Interviewer: The target is a Cyanovirin-N domain-containing protein from Arthrodermataceae: MQFFTTLLLLVPFVLAAPGDDLGTRHTDFRCSSSSTLHLIEGECTTPTGALSINFLKDTVCDLHLTSDCSDSPDHRTLLKGCRNLMPGDEKYMALKCAAKA

The starting minibinder is: QQDETTVKFEDGDYDITVTVTADEYEDKNGKTKYFWGADVTEKPKNSDKPVTTTIQGILSEPVTEKGITVTVKYPDADSGEEKTVTVTIKPNQ

A model of the two together, with the target as the first chain:
């Protein structure tokens, strides 16, 4: 007599907490316009023609030449406050950022 | 805060405003890179329809009380001919 016991494995479903709001992207220098284009920690985000970013905290960003953050990035540390993008940054298709530890 | 300087002047039928901002970031090796960006607004005196041009450049050193002079090149709003203005950037007070 042979028993087949099906063990239902409960894989813990780890919900990723929403990432922190790291700031807003702006289409002018000096963060002069109002903006609803938020930058969320851990999200691969399109620059959307941004020329400046108002960071709510010190932040590390990976800048990618792909829109899905699949390439090896360029790294930057950007201090809290309004930061302009530099010449040549129009080549980047995405950024992925995290609060600096 | 970013260091910035604004220059205003008239050019024919236009009021010109140039705002130059110095900025920086730290690269992956911990080295600070310096650069500037400018907005040039050409506003017709008889209209509320300004044209804004965005120009950027590299700085080899940080802005200090000695100031750094940059050359801002922008297209004339009517002809498209290249125009220039020099701006000296100093730290904010």
């Amino acid at each position: 007599m042979q028993f087949f016991t099906t063990l239902l494995l409960l894989v813990p479903f780890v919900l990723a907490a929403p990432g922190d709001d790291l700031g807003t992207r702006h289409t002018d220098f000096r963060c002069s316009s109002s903006s609803t284009l938020h930058l969320i920690e851990g999200e691969c985000t399109t620059p959307t023609g941004a020329l400046s970013i108002n960071f709510l905290k010190d932040t590390v960003c990976d800048l990618h030449l792909t829109s899905d953050c699949s390439d090896s990035p360029d790294h930057r540390t950007l201090l809290k406050g309004c930061r302009n993008l530099m010449p040549g940054d129009e080549k980047y298709m995405a950024l992925k950022c995290a609060a600096k530890a | 805060q970013q260091d910035e300087t604004t220059v205003k002047f008239e050019d024919g039928d236009y009021d010109i405003t140039v705002t130059v901002t110095a900025d920086e970031y730290e690269d992956k090796n911990g080295k600070t890179k310096y650069f500037w960006g400018a907005d040039v607004t050409e506003k017709p005196k008889n209209s509320d329809k300004p044209v804004t041009t965005t120009i950027q450049g590299i700085l080899s050193e940080p802005v200090t009380e000695k100031g750094i002079t940059v050359t801002v090149k922008y297209p004339d709003a009517d002809s498209g001919e290249e125009k220039t203005v020099t701006v000296t950037i100093k730290p904010n007070q």

All structures and changes in binding here are predictions, not measurements.

Does T54N make the binder–target association less stable?

Designer: Yes, it is predicted to be less stable. Asn54 lies against the target's Phe29 and Leu51 as threonine does, but the binder's Gln2 and Asp23 lose contacts elsewhere, for no evident reason. The start remains the incumbent, our best design so far.

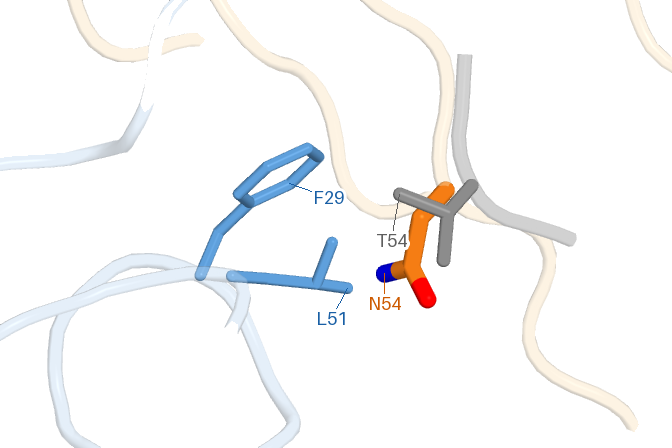
T54N beside target Phe29 and Leu51, with the old side chain gray, the new one orange and target residues blue. Throughout, dashed lines are the polar contacts of just the one model drawn; the text counts only contacts that most of the models share.

Interviewer: Does G37S disrupt the association?

Designer: No, the predicted association is promoted. The binder's Gly37 only grazes target Phe29, whereas serine rests against it and hydrogen-bonds to target Asn84. Filling that space with a small polar group seems to outweigh some contacts lost elsewhere. G37S is carried forward.

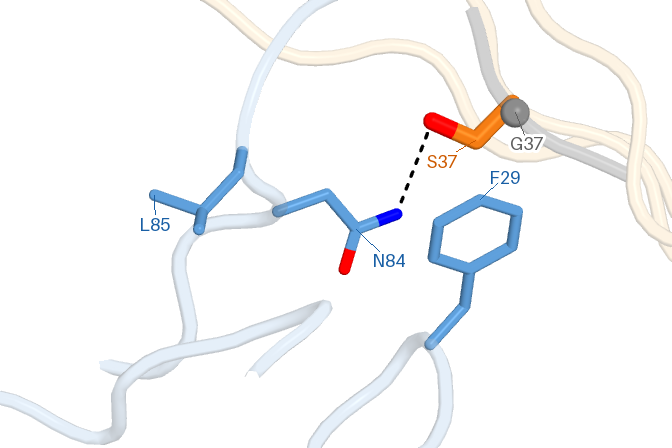
G37S with target Phe29, Asn84 and Leu85.

Interviewer: Is Q2I a stronger binder than the incumbent, or a weaker one?

Designer: A weaker one, as modelled. Gln2, in a binder loop, hydrogen-bonds to the target's Asn84 and Cys82 backbone. Isoleucine still touches Cys82, but its hydrocarbon side chain can make neither bond.

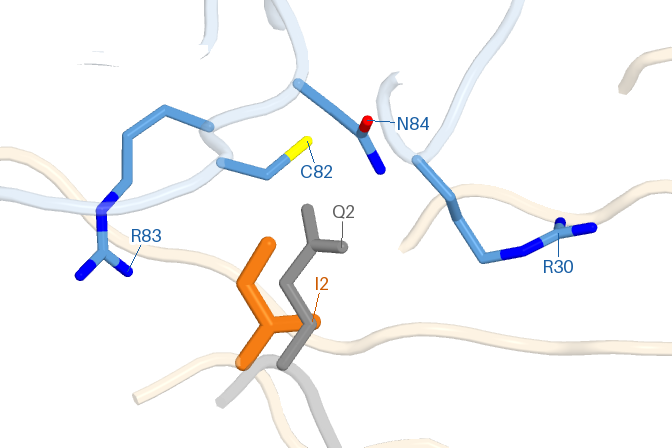
Q2I with target Cys82, Arg83 and Asn84.

Interviewer: After Q2L, does binding go down?

Designer: Yes, predicted binding goes down. Leucine loses the same hydrogen bonds and only brushes target Cys82, Arg83 and Asn84, again suggesting that glutamine's amide matters.

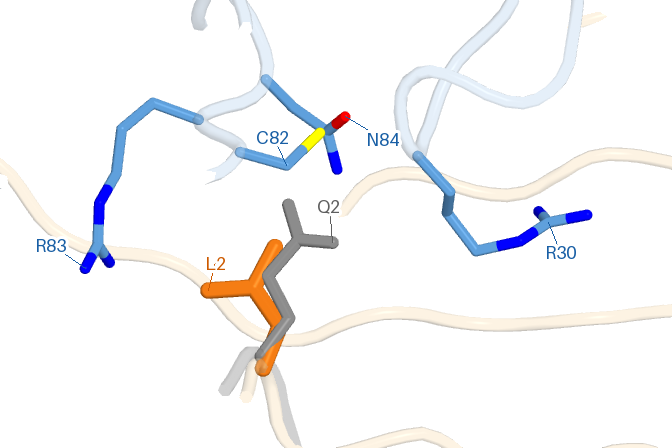
Q2L with target Cys82, Arg83 and Asn84.

Interviewer: How does Q2Y/Q56T change affinity?

Designer: It probably lowers it, by a large predicted margin. Tyr2 bonds to the target backbone at Cys82 and Arg83 but gives up Asn84. On binder strand 4, Thr56 keeps contact with target Phe29 and Pro87 but loses glutamine's hydrogen bond to the Leu85 backbone, perhaps being too short. Either edit could be responsible.

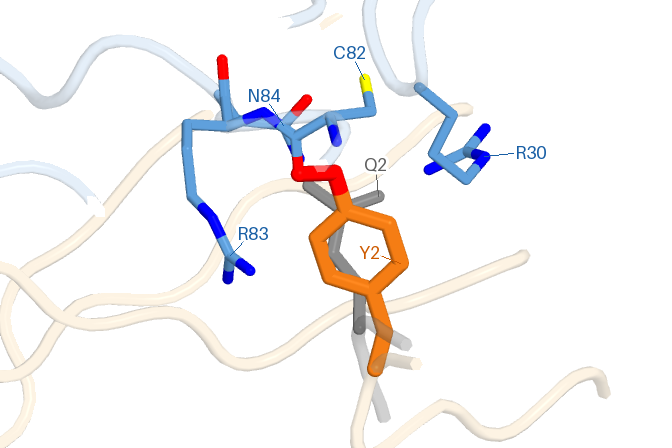
Q2Y with target Cys82, Arg83 and Asn84.

Interviewer: Does D27H/Q56Y bind more tightly than the incumbent?

Designer: No, it is expected to bind far less tightly. The binder's Asp27 only skims target His75, so replacing the well-connected Gln56 is the likelier cause, though no reliable placement emerges to confirm it.

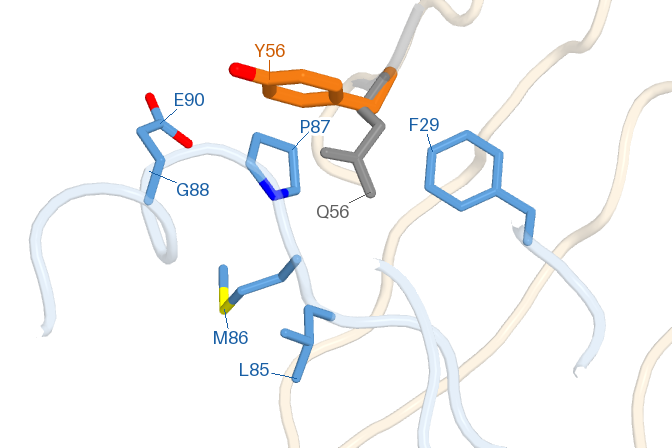
Q56Y laid onto the earlier design's pose, near target Phe29, Leu85 and Pro87.

Interviewer: Does Q56L alone destabilize the association?

Designer: Yes, the computed association is far less stable, with no dependable bound structure. Leucine is near glutamine's size, but its side chain cannot bond to the target's Leu85 backbone, so a greasy contact is apparently not enough.

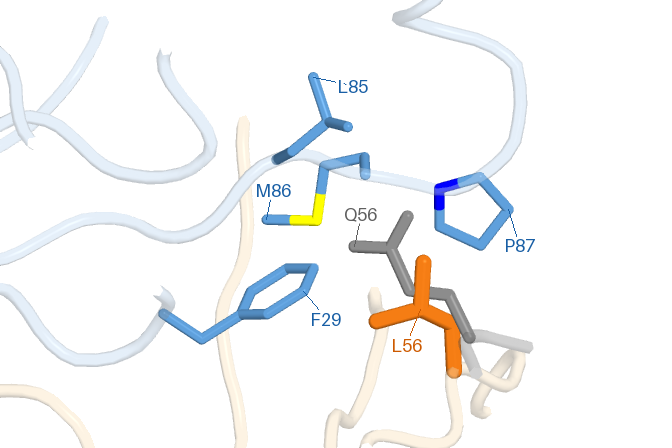
Q56L with target Phe29, Leu85 and Pro87.

Interviewer: Does E26D disrupt the association?

Designer: No, it is essentially unaffected in the prediction. Binder position 26 pairs with target Thr77 backbone to backbone, which the shorter aspartate preserves. Packing against Thr77 goes, while binder Tyr25 picks up target Leu78. The incumbent stays.

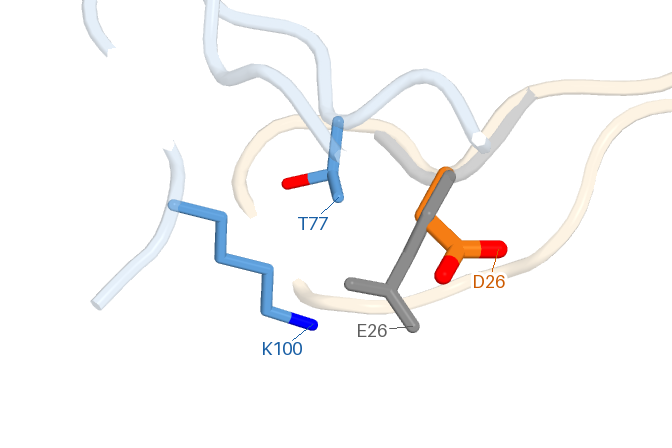
E26D with target Thr77 and Lys100.

Interviewer: Is E4F/F35H stronger or weaker than the incumbent?

Designer: Far weaker, by prediction, and its placement is uncertain. The step removes binder Glu4's salt bridge to target Arg30 and puts a more polar ring where Phe35 covers the target from Asn84 to Pro87. The effects cannot be separated.

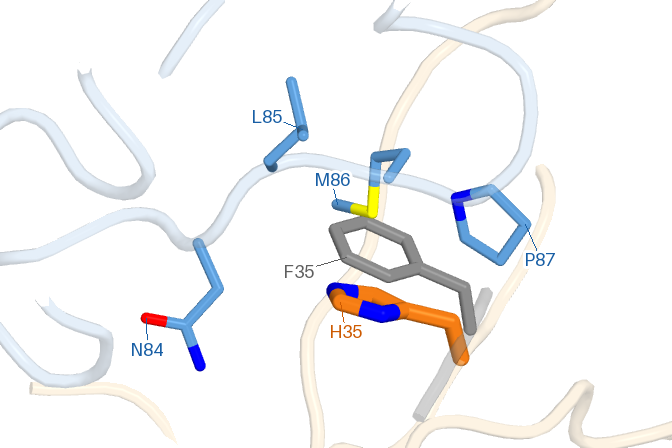
F35H with target Asn84, Leu85, Met86 and Pro87.

Interviewer: After T19Y/D39L, does binding go down?

Designer: Yes, modelled binding falls steeply. Tyr19 adds a hydrogen bond to target Arg30, but Leu39 trades aspartate's salt bridge with that arginine for contact with target Phe29. Losing the charge pair may be the cost, though binder Gln2 and Asp23 also shed contacts.

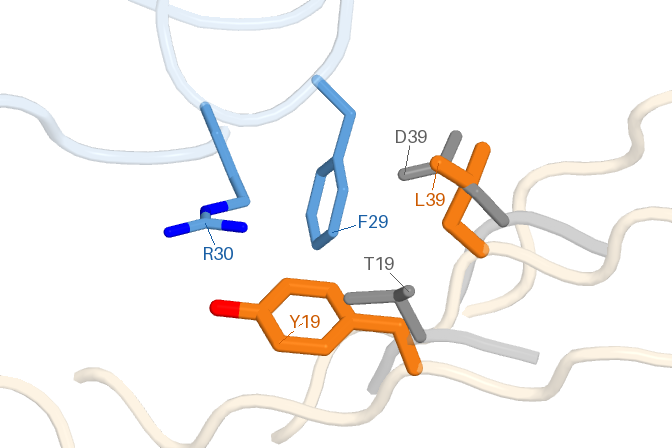
T19Y/D39L with target Phe29 and Arg30.

Interviewer: How does D39P/Q56M change affinity?

Designer: It probably lowers it greatly, and the predicted complex is unreliable. Proline removes the charge facing target Arg30 and may distort binder strand 3, while methionine lacks the amide that bonds to target Leu85.

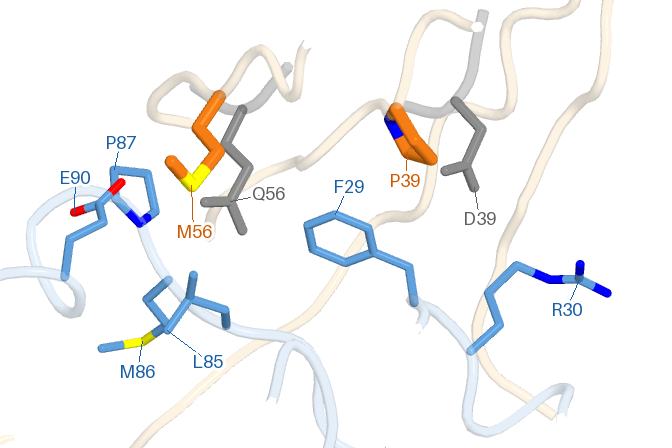
D39P/Q56M with target Phe29, Arg30, Leu85 and Pro87.

Interviewer: Does K28S/D39Y bind more tightly?

Designer: No, far less tightly, as computed. Ser28 keeps lysine's contacts with target His75. Tyr39 lies against target Phe29 and Arg30 and bonds to Asn84, but the salt bridge goes, along with contacts from binder Gln2 and Thr21. That points toward position 39 without isolating it.

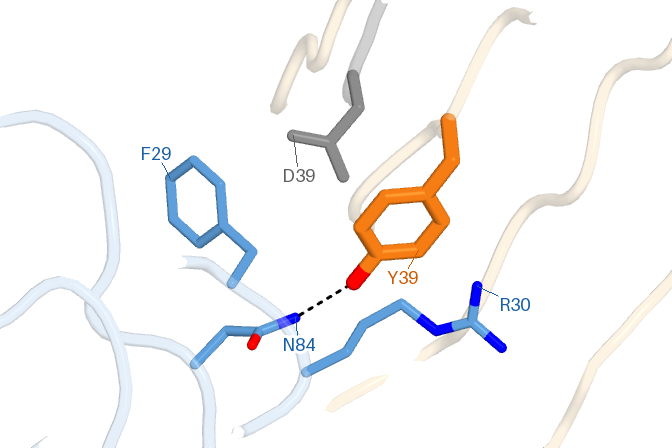
D39Y with target Phe29, Arg30 and Asn84.

Interviewer: Does Y25W/K28T make the association less stable?

Designer: Yes, predicted stability drops. On binder strand 2, the larger Trp25 gains target Leu78, Asn84 and Leu85 but leaves Met86. Thr28 loses the backbone bond to target His75, and binder Gln2 and Glu26 lose contacts too. The gains apparently fail to cover the losses.

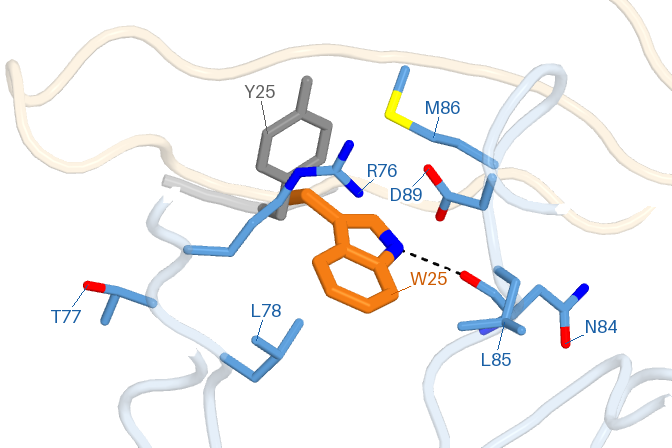
Y25W with target Arg76, Leu78, Asn84, Leu85 and Met86.

Interviewer: Does E24M/K28F disrupt the association?

Designer: Yes, it is predicted to. Binder position 24 hardly reaches the target with either side chain. Phe28 still leans on target His75 but loses the backbone hydrogen bond, a plausible cause.

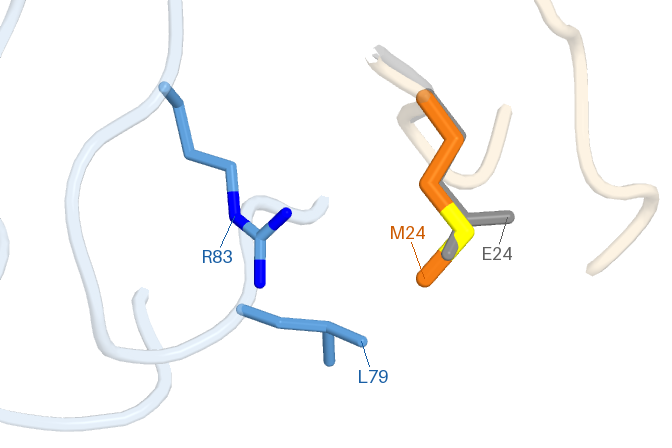
E24M with target Leu79 and Arg83.

Interviewer: Is Q56R/I68S a stronger binder or a weaker one?

Designer: A weaker one, in the model. Arg56 keeps glutamine's contacts, adds target Met86 and forms a salt bridge with target Glu90, while binder position 68 has no lasting contact either way. The contacts do not explain the decline.

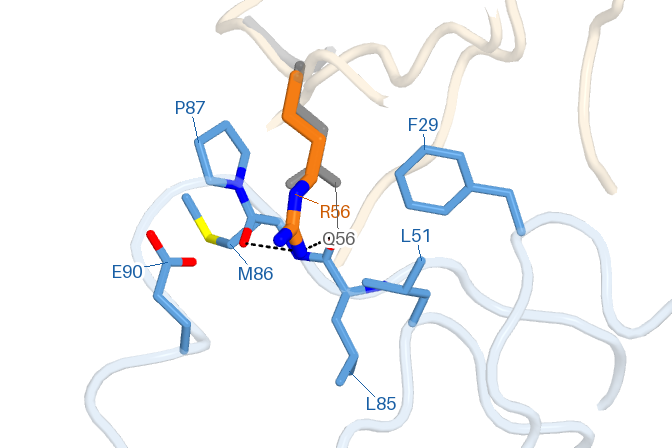
Q56R with target Phe29, Leu85, Met86 and Glu90.

Interviewer: After Q2I/D23Y, does binding go down?

Designer: Yes, predicted binding drops sharply, leaving no trustworthy arrangement. Q2I is already unfavorable alone. Replacing binder Asp23 also removes a salt bridge to target Arg83 and threatens a bond to the Asn84 backbone, which probably adds to the damage.

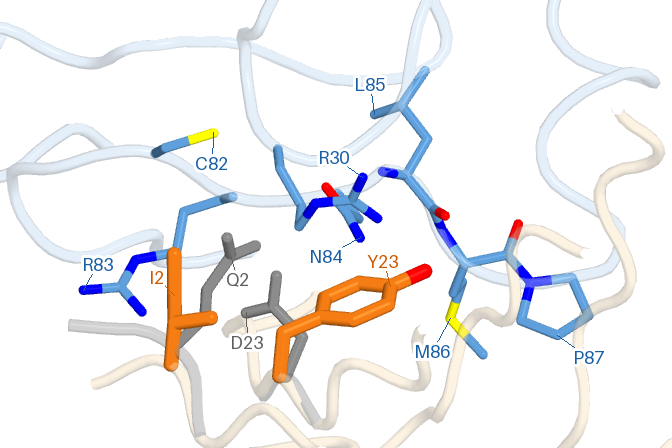
Q2I/D23Y laid onto the earlier design's pose, near target Cys82, Arg83 and Asn84.

Interviewer: How does Q56R/G57S change affinity?

Designer: It probably lowers it, going by the prediction. Arg56 makes the same extra contacts, and Ser57, like glycine, only grazes target Pro87. Both arginine steps lose, so the cost of confining a long, charged side chain may outweigh its gains, although neither step tests it alone.

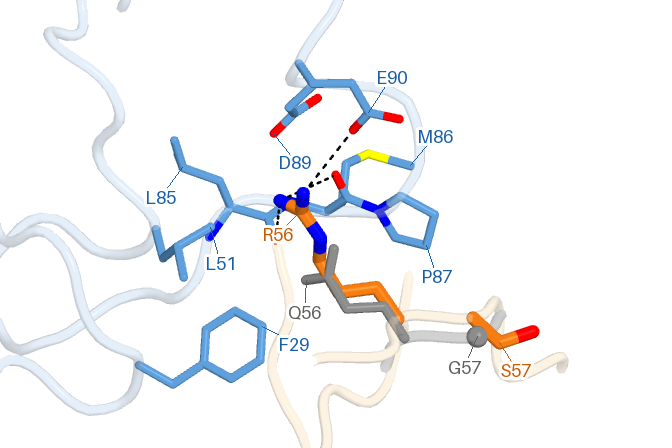
Q56R/G57S with target Leu85, Met86, Pro87 and Glu90.

Interviewer: Does T19I/D39E bind more tightly than the incumbent?

Designer: Yes, it is predicted to. Glu39 keeps the salt bridge to target Arg30 and, one carbon longer, also reaches Phe29. Ile19 rests on Arg30 as threonine does, with more nonpolar surface. Binder Thr21 gains a hydrogen bond to target Asn84, while binder Glu4 loses its salt bridge. Neither edit can take sole credit, and both are carried forward.

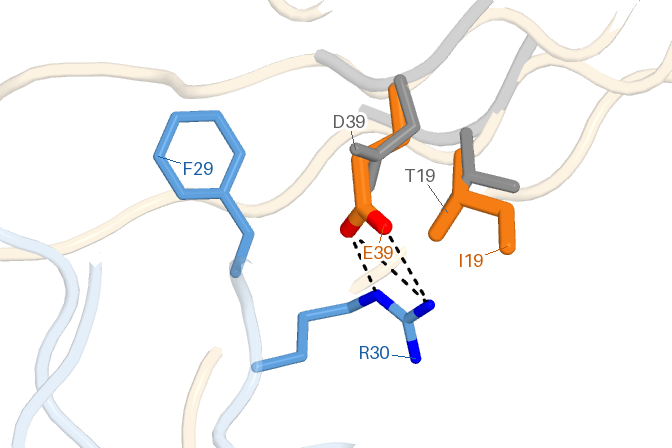
T19I/D39E with target Phe29 and Arg30.

Interviewer: Does Y25F make the association less stable?

Designer: No, the computed association becomes more stable, and the edit is kept. Either ring sits against target Arg76, Leu78 and Met86, so the hydroxyl seems dispensable. Binder Asp23 gains packing against target Asn84 but loses its salt bridge, and binder Glu26 loses packing against target Thr77. These shifts do not clearly explain the gain.

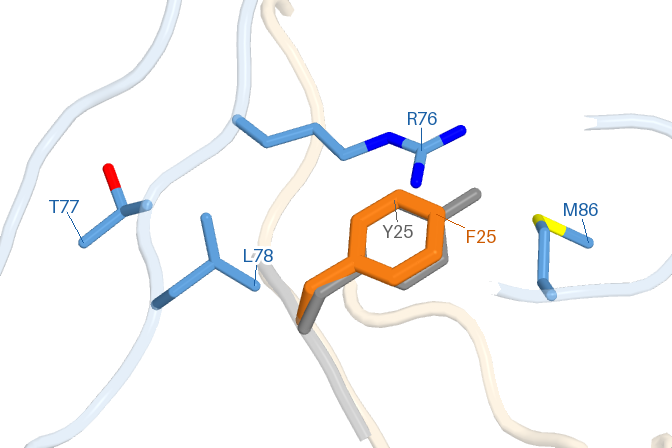
Y25F with target Arg76, Leu78 and Met86.

Interviewer: Which design is best overall?

Designer: The one carrying T19I/Y25F/G37S/D39E, predicted to bind far better than the start, with a confidently modelled interface: QQDETTVKFEDGDYDITVIVTADEFEDKNGKTKYFWSAEVTEKPKNSDKPVTTTIQGILSEPVTEKGITVTVKYPDADSGEEKTVTVTIKPNQ

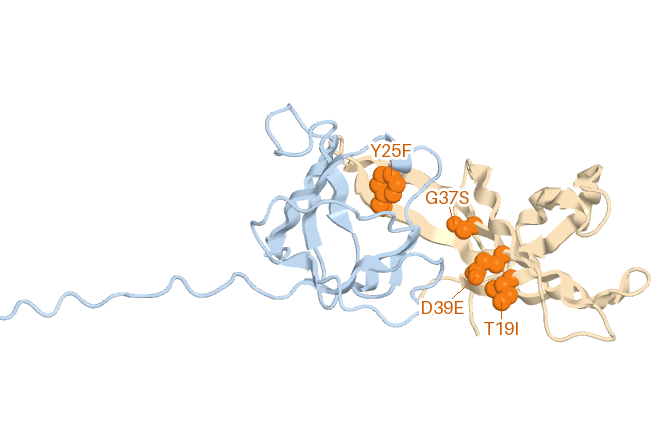
The final complex, with the target pale blue, the binder pale orange and the side chains of T19I/Y25F/G37S/D39E as orange spheres.

Interviewer: What does this target want from a binder?

Designer: The predictions favor a sheet that covers the target's Phe29 and its stretch from Asn84 to Pro87 while satisfying nearby polar groups. On the binder, that means a small hydrogen-bonding serine at 37, an acid at 39 facing target Arg30, best as glutamate alongside Ile19, and phenylalanine at 25. Glutamines at 2 and 56 supply hydrogen bonds to target Asn84 and the Leu85 backbone. Binder Phe35, Asp23 and the backbone bonds at 26 and 28 also look worth keeping, on less direct evidence.

The predictions disfavor aliphatic replacements for those glutamines and asparagine at binder position 54. Every variant that removes the acid at 39 or replaces Gln56 fares worse, even when it adds contacts.